# An antibody Fv against an L7Ae-like protein

Our target was the ribosome-associated L7Ae-like protein from Bacillota. The site on it spanned helices, a short stretch of strand and neighbouring loops.

Target sequence: MVERLKSAKKKTVGTKQTIKAVEKGEAKVVFIARDAEKHIVAPLEKLCSERSIEVVYIDSMKQLGEICGIEVGAASAAIL

Starting antibody: VH: QITLKESGPTLVKPTQTLTLTCTVSGFSLTRYDVHWIRQPPGKALEWLGVIEGDGDKEYNAAFMSRLTITKDNSKNQVVLTMNNMDPVDTATYYCARTYYEDDYFDYWGQGTLVTVSS VL: DIQMTQSPSSLSASVGDRVTITCKASQDIYYMLAWYQQKPGKAPKLLIYDAISRYTGVPDRFSGSGYGTDFTFTISSLQPEDIATYFCQQDFSLPFTFGQGTKLEIK

Modelled complex:
């Protein structure tokens, strides 16, 4: 699943954009960093559960950022 | 040190075109988004639009027919062009930046008051 | 567009008082709300982002709370330098919209 995110042409990086994509019904798979702040990612987790969106957990924000090809950490991301 | 500074005319006549330049320092226009926001005297701030690090643009639908935002990454300049100015467009105009997916404005220019009158 | 409604529109308080300002969004914006301080003739300064997170260098007497549509900004012990207008901003959807502001004065 990580390799799909890394190579994905259409993706979101960051929790705000990921929440918006799930709301629009555009997100196929959501990735969440285990060390992300709870108040930031908890709404996304709830939304994914309600919409039956697959969630993949990544160990850290640093790792998720690297997978997404950015120089900073990311709390969440999605394949569209 | 991160700075943004608005420059351009402070007085514009009705129907004329306003051109404002935001000159930035301490960050790259390829990595940060720059927004234009205005504040009419005594009123709420109004978001006008953004030019993103990759050059993509979004405009407030209320202004998009007369609004253009461009940039020159090598000159550290973002330019607002607003056609057909009217006295109701009198406001302080700010440029401000956001970092990567964030849509809160952590650095603002000092603003420039633009008065539109005959 | 998402309407942001602040209350009160103005407020007068004494040094040391607890000050509370509210902001209501016309629809669910999750935690996507920021608070700004603006002094006359100056650009806004960011105080709170993501509803509850204090921006770097902001004194801890400033705090935010809320989720969804109802948000609160608090100054726990008002200081003389806190005279300003305070306003909220939603960053959930374009166009980003701002509250009309709350003018805070010291008695």

Every structure and outcome here was computed, and none was measured. Numbering runs sequentially along each chain. I'll call antibody residues heavy or light, and all others belong to the target.

## Heavy p.Tyr100Phe/p.Glu101Ile

If tested, heavy p.Tyr100Phe/p.Glu101Ile was expected to come out ahead of the starting antibody. Either ring at heavy 100 rested on Ile70. Heavy Glu101 had leaned on Gln17, whereas isoleucine grazed Val13, Gly14, Val72 and Gly73, a largely nonpolar patch that plausibly suited it. Both substitutions were kept.

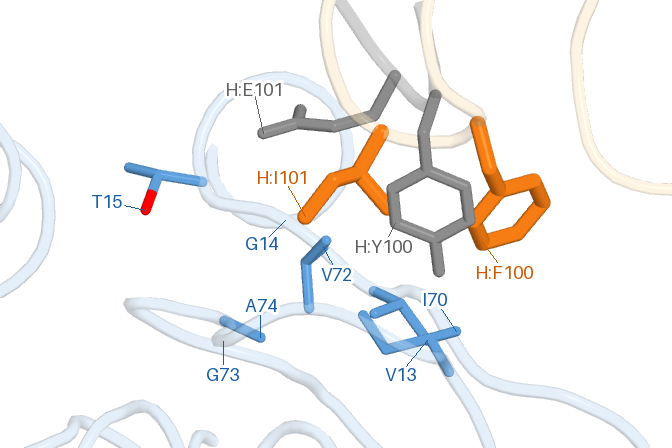
Heavy p.Tyr100Phe/p.Glu101Ile near Val13, Ile70 and Val72, with old side chains gray, new ones orange and target residues blue. Only one of the repeated predictions is pictured each time, with dashes for its possible hydrogen bonds; the text follows the consensus of the predictions, so the two can differ.

## Heavy p.Phe100Asp/light p.Tyr31Phe

There was reason to expect that heavy p.Phe100Asp/light p.Tyr31Phe weakened binding, and it was dropped. Heavy Phe100 had touched Ile70, and light Tyr31 had touched Thr15 and Ile40. The new design could not be placed reliably, so a penalty for putting charge beside Ile70 was only a guess.

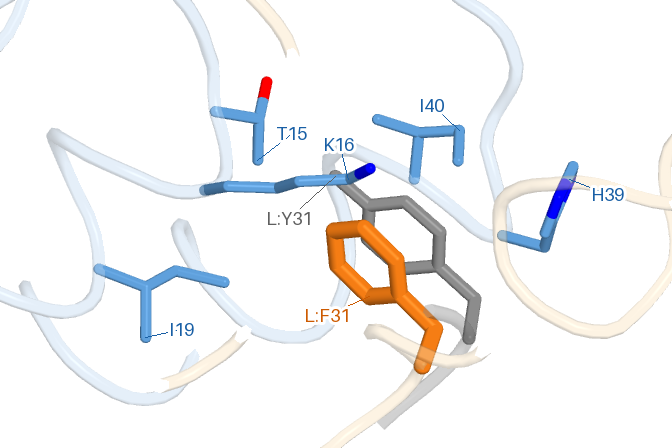
Light p.Tyr31Phe near Thr15 and Ile40.

## Light p.Tyr31Asn/p.Asp91Arg

With light p.Tyr31Asn/p.Asp91Arg, the modelled antibody fell far short of the best design so far. No dependable structure emerged. Asparagine removed the ring that had covered Thr15 and Ile40, while arginine replaced a hydrogen-bond partner of Lys16 with a positive charge that might repel it.

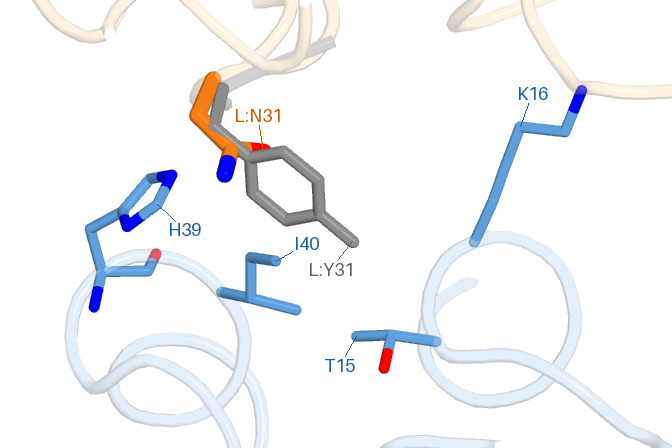
Light p.Tyr31Asn laid onto the earlier pose, near Thr15 and Ile40.

## Heavy p.Ile101Ser/light p.Met32Tyr

In a test, heavy p.Ile101Ser/light p.Met32Tyr was expected to finish far behind. Its binding geometry remained uncertain. Serine offered less nonpolar surface to Val13 and Val72, and a rigid tyrosine may have fitted poorly where flexible light Met32 had met Lys16.

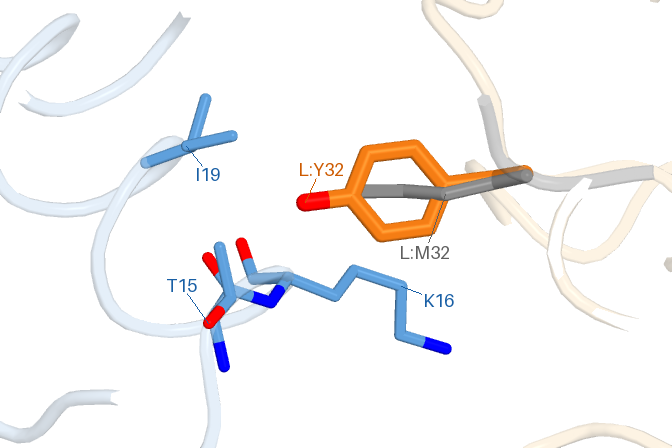
Light p.Met32Tyr laid onto the earlier pose, near Lys16 and Ile19.

## Heavy p.Ile101Asn/light p.Asp50Phe

We had reason to expect much weaker binding from heavy p.Ile101Asn/light p.Asp50Phe. Light Asp50 had touched Ile40 and made a backbone hydrogen bond with His39, but the new contacts could not be trusted. Losing that aspartate, or turning heavy 101 polar beside the target's valines, could have been responsible.

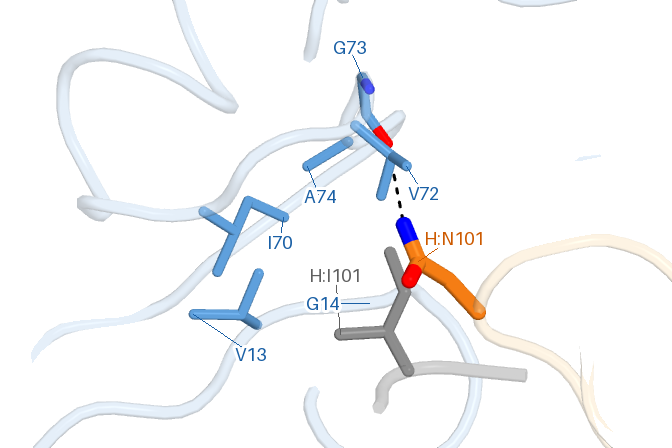
Heavy p.Ile101Asn near Val13, Gly14 and Val72.

## Light p.Tyr31Phe/p.Phe92Tyr

With light p.Tyr31Phe/p.Phe92Tyr in place, the antibody was predicted to outbind the best design so far. Light Phe31 retained Thr15 and Ile40 and also reached Pro43. Light Tyr92 preserved the packing and backbone hydrogen bond with Lys20 and added a hydrogen bond to Glu23, presumably through its hydroxyl. Both were carried forward.

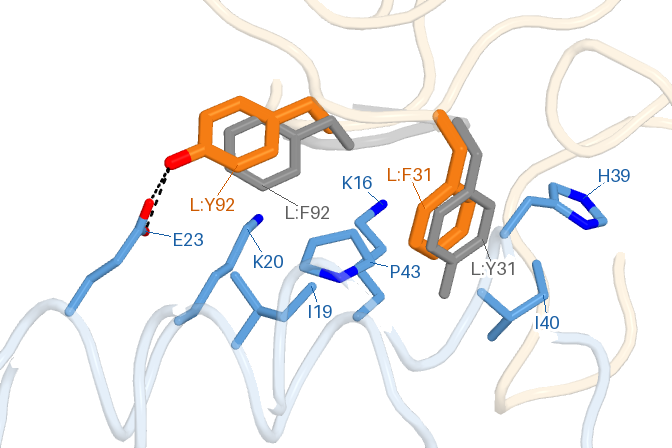
Light p.Tyr31Phe/p.Phe92Tyr near Lys20, Glu23, Ile40 and Pro43.

## Heavy p.Tyr99Glu/light p.Phe31Leu

If tested, heavy p.Tyr99Glu/light p.Phe31Leu was expected to trail by a wide margin. Heavy Tyr99 had covered Val72, and light Phe31 had covered Thr15, Ile40 and Pro43. With no reliable structure, we could only suspect that these mostly nonpolar surfaces preferred broad rings.

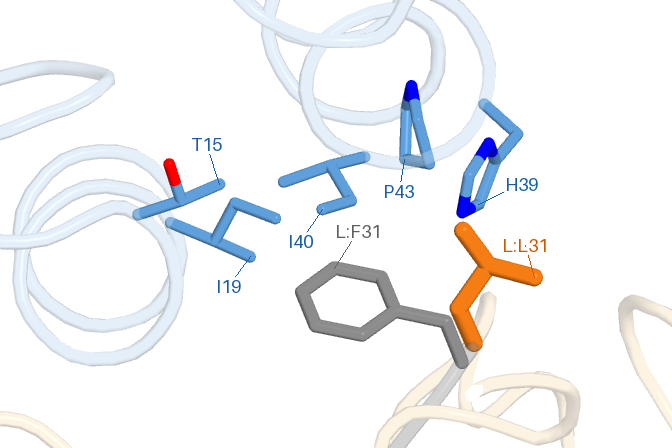
Light p.Phe31Leu near Thr15, Ile40 and Pro43.

## Heavy p.Phe105Met/light p.Phe96Trp

There were grounds to expect stronger binding from heavy p.Phe105Met/light p.Phe96Trp, and both were kept. Neither position touched the target consistently, before or after, so direct contacts did not explain the gain. Light Phe31 picked up Ile19, perhaps through a shift in the loops.

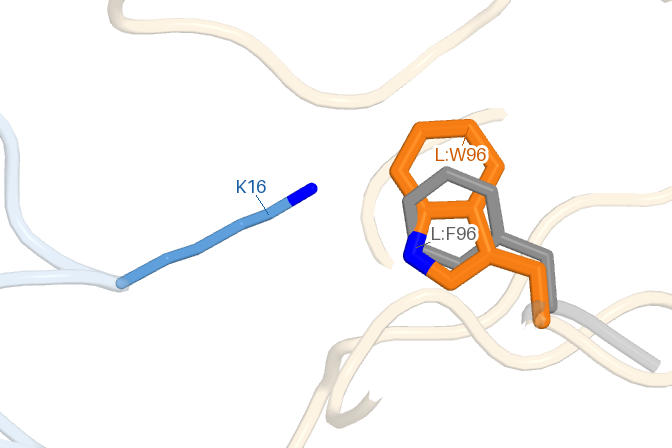
Light p.Phe96Trp shown with Lys16.

## Heavy p.Arg31Lys/light p.Met32Trp

Carrying heavy p.Arg31Lys/light p.Met32Trp, the modelled antibody greatly underperformed the best design so far. Heavy 31 only brushed Glu71 either way. Light Trp32 added Thr15 to methionine's contacts with Lys16 and Ile19, but light Phe31 lost Thr15 and Lys16, and light Tyr30 stopped packing against Glu23. The bulky indole may have displaced its neighbours.

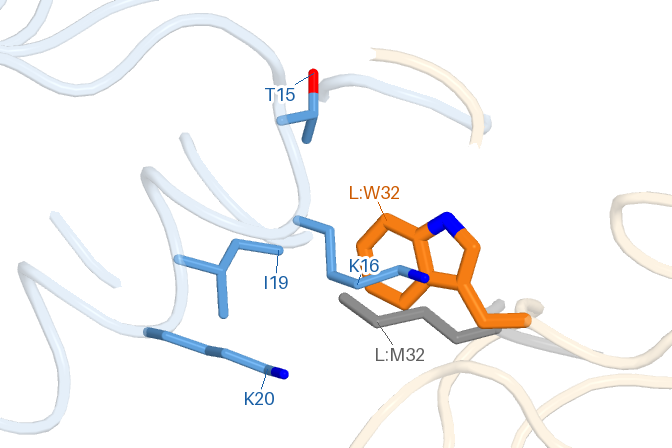
Light p.Met32Trp near Thr15, Lys16 and Ile19.

## Heavy p.Tyr99Phe/p.Tyr104Leu

Put to a test, heavy p.Tyr99Phe/p.Tyr104Leu was expected to come out ahead, and both were retained. Heavy 99 stayed on Val72, and heavy 104 still had no lasting target contact. Heavy Ile101 settled against Gly14 and Ala74, and heavy Asp102 gained a backbone hydrogen bond with Lys16 as heavy Asp103 lost its packing there. That suggested a better-seated loop.

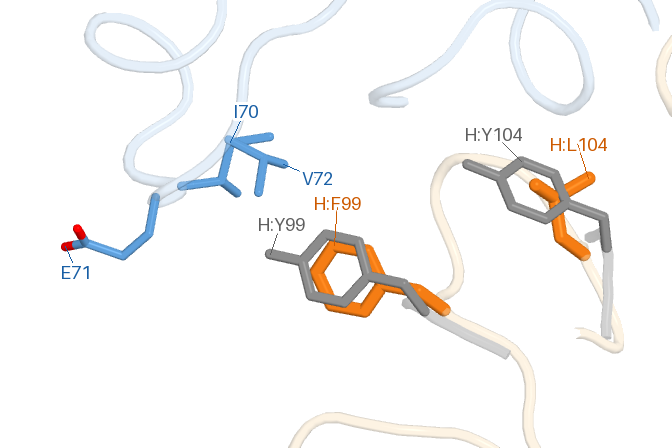
Heavy p.Tyr99Phe/p.Tyr104Leu shown with Ile70, Glu71 and Val72.

## Light p.Ser53Lys/p.Tyr92Phe

There was reason to expect that light p.Ser53Lys/p.Tyr92Phe made binding much weaker. Where serine had only skimmed the target, light Lys53 formed a salt bridge with Glu37 and lay against His39. However, light Phe92 lost the hydrogen bond to Glu23, and heavy Ile101 left Gly14 and Ala74. The new bridge apparently could not compensate.

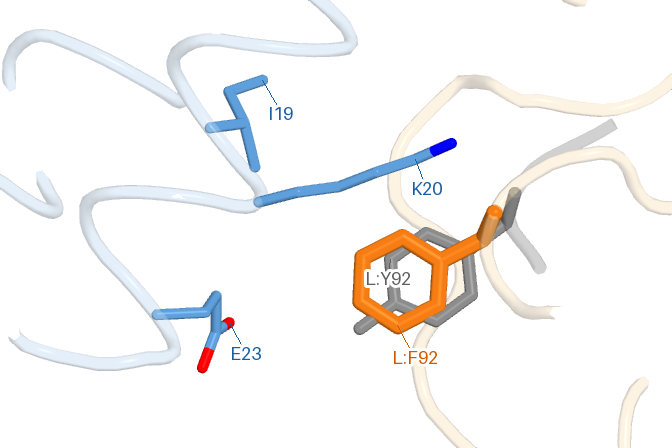
Light p.Tyr92Phe near Lys20 and Glu23.

## Heavy p.Ile101Gln/light p.Asp50Trp

With heavy p.Ile101Gln/light p.Asp50Trp, predicted binding fell far below that of the best design so far. Heavy Gln101 traded isoleucine's nonpolar packing for a hydrogen bond to the Gly73 backbone. Light Trp50 still touched Ile40 but gave up the Lys16 salt bridge and the His39 hydrogen bond. Either exchange could have been costly.

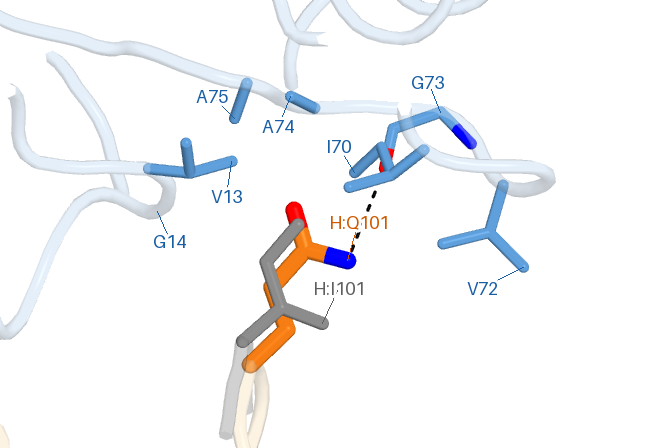
Heavy p.Ile101Gln near Val13, Val72 and Gly73.

## Light p.Asp50Asn/p.Asp91Tyr

If tested, light p.Asp50Asn/p.Asp91Tyr was expected to land far behind. Both aspartates had formed salt bridges with Lys16. Their neutral replacements made only backbone hydrogen bonds, light Asn50 with His39 and light Tyr91 with Lys16. Although heavy Asp103 now paired with that lysine, the light chain's negative charge seemed hard to replace.

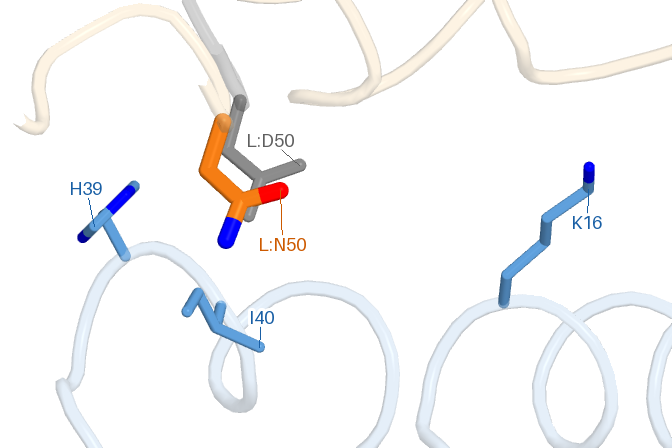
Light p.Asp50Asn near Lys16, His39 and Ile40.

## Heavy p.Phe99Ile/p.Ile101Val

We had grounds to expect much weaker binding from heavy p.Phe99Ile/p.Ile101Val. Heavy Ile99 lost the ring's hold on Val72, while heavy Val101 kept Val13 and Val72 but no longer reached Gly14 or Ala74. Both remained hydrophobic, so size and shape probably mattered too.

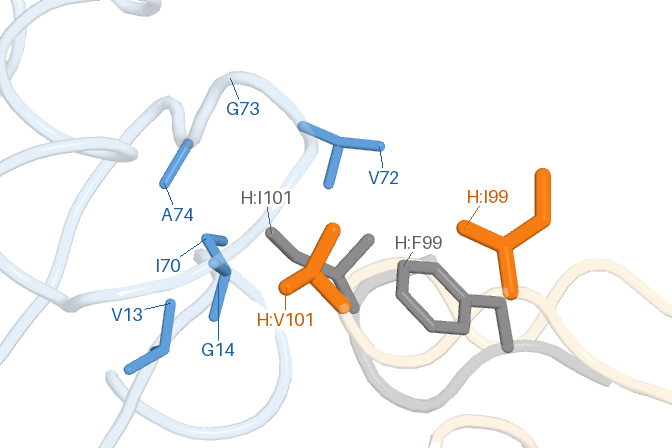
Heavy p.Phe99Ile/p.Ile101Val near Val13, Gly14, Val72 and Ala74.

## Heavy p.Phe100Tyr/p.Ile101Glu

With heavy p.Phe100Tyr/p.Ile101Glu restoring the starting residues there, the modelled antibody fell far short of the best design so far. Heavy Tyr100 lost the Val13 packing and the backbone hydrogen bond with Gln17. Heavy Glu101 merely grazed Val13, Gln17 and Ile70, its charge probably ill suited to the patch isoleucine had covered.

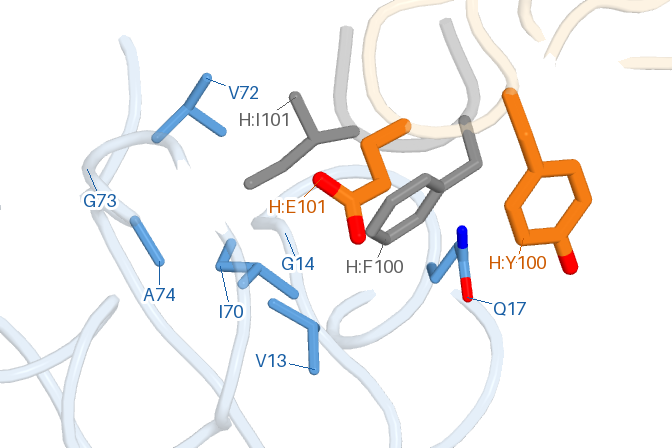
Heavy p.Phe100Tyr/p.Ile101Glu near Val13, Gln17 and Ile70.

## Heavy p.Phe99Tyr/p.Ile101Glu

In a test, heavy p.Phe99Tyr/p.Ile101Glu was expected to come out far behind. Heavy Tyr99 stayed on Val72, but heavy Glu101 kept only Val13, losing Gly14, Val72 and Ala74. That again cast suspicion on glutamate, though it was never tried alone.

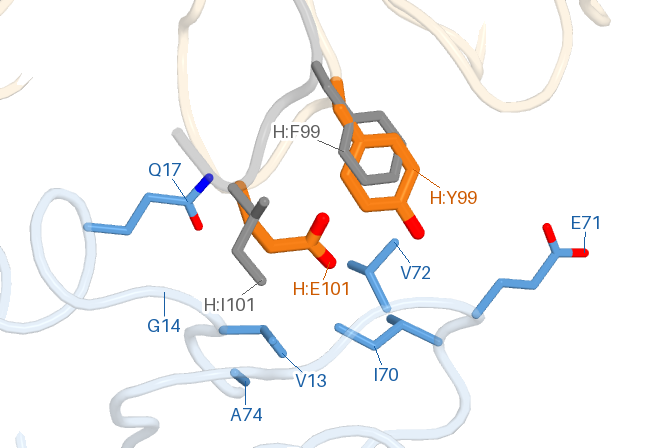
Heavy p.Phe99Tyr/p.Ile101Glu near Val13, Val72 and Ala74.

## What this target wanted

The best design overall combined heavy p.Tyr99Phe/p.Tyr100Phe/p.Glu101Ile/p.Tyr104Leu/p.Phe105Met with light p.Tyr31Phe/p.Phe92Tyr/p.Phe96Trp. It was predicted to bind far better than the start, with a confidently modelled interface.

Its sequence: VH: QITLKESGPTLVKPTQTLTLTCTVSGFSLTRYDVHWIRQPPGKALEWLGVIEGDGDKEYNAAFMSRLTITKDNSKNQVVLTMNNMDPVDTATYYCARTFFIDDLMDYWGQGTLVTVSS VL: DIQMTQSPSSLSASVGDRVTITCKASQDIYFMLAWYQQKPGKAPKLLIYDAISRYTGVPDRFSGSGYGTDFTFTISSLQPEDIATYFCQQDYSLPWTFGQGTKLEIK

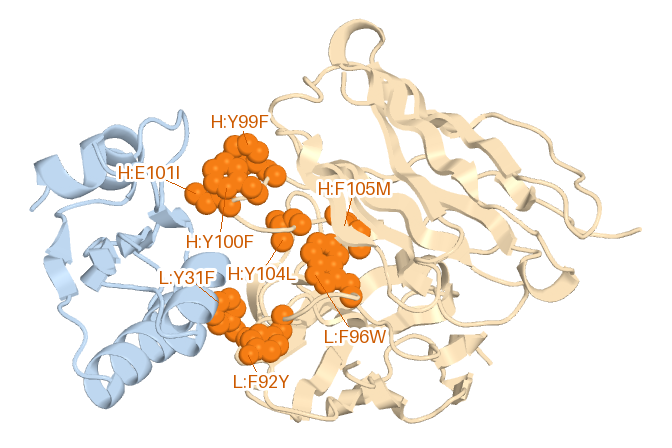
The whole complex, with the target pale blue, the antibody pale orange and side chains that differ from the start as orange spheres.

So what should you take away? Substitutions came in pairs, so each position's role remained an inference. In the heavy chain's third binding loop, the predictions favored sizeable nonpolar side chains: heavy Phe99 on Val72, heavy Phe100 on Val13, and heavy Ile101 across Val13, Gly14, Val72 and Ala74.

Along the target's helices, they favored acids at light 50 and 91 to pair with Lys16, and tyrosines at light 30 and 92 to hydrogen-bond with Glu23. They also favored an aromatic ring at light 31 against Ile19, Ile40 and Pro43, beside a flexible methionine at light 32.

They disfavored designs that made heavy 101 polar, charged or shorter, removed the rings at heavy 99, heavy 100 or light 31, or put a bulky aromatic at light 32. The same went for designs that gave up the light chain's acids around Lys16 or the hydroxyl of light Tyr92, even when new contacts appeared elsewhere.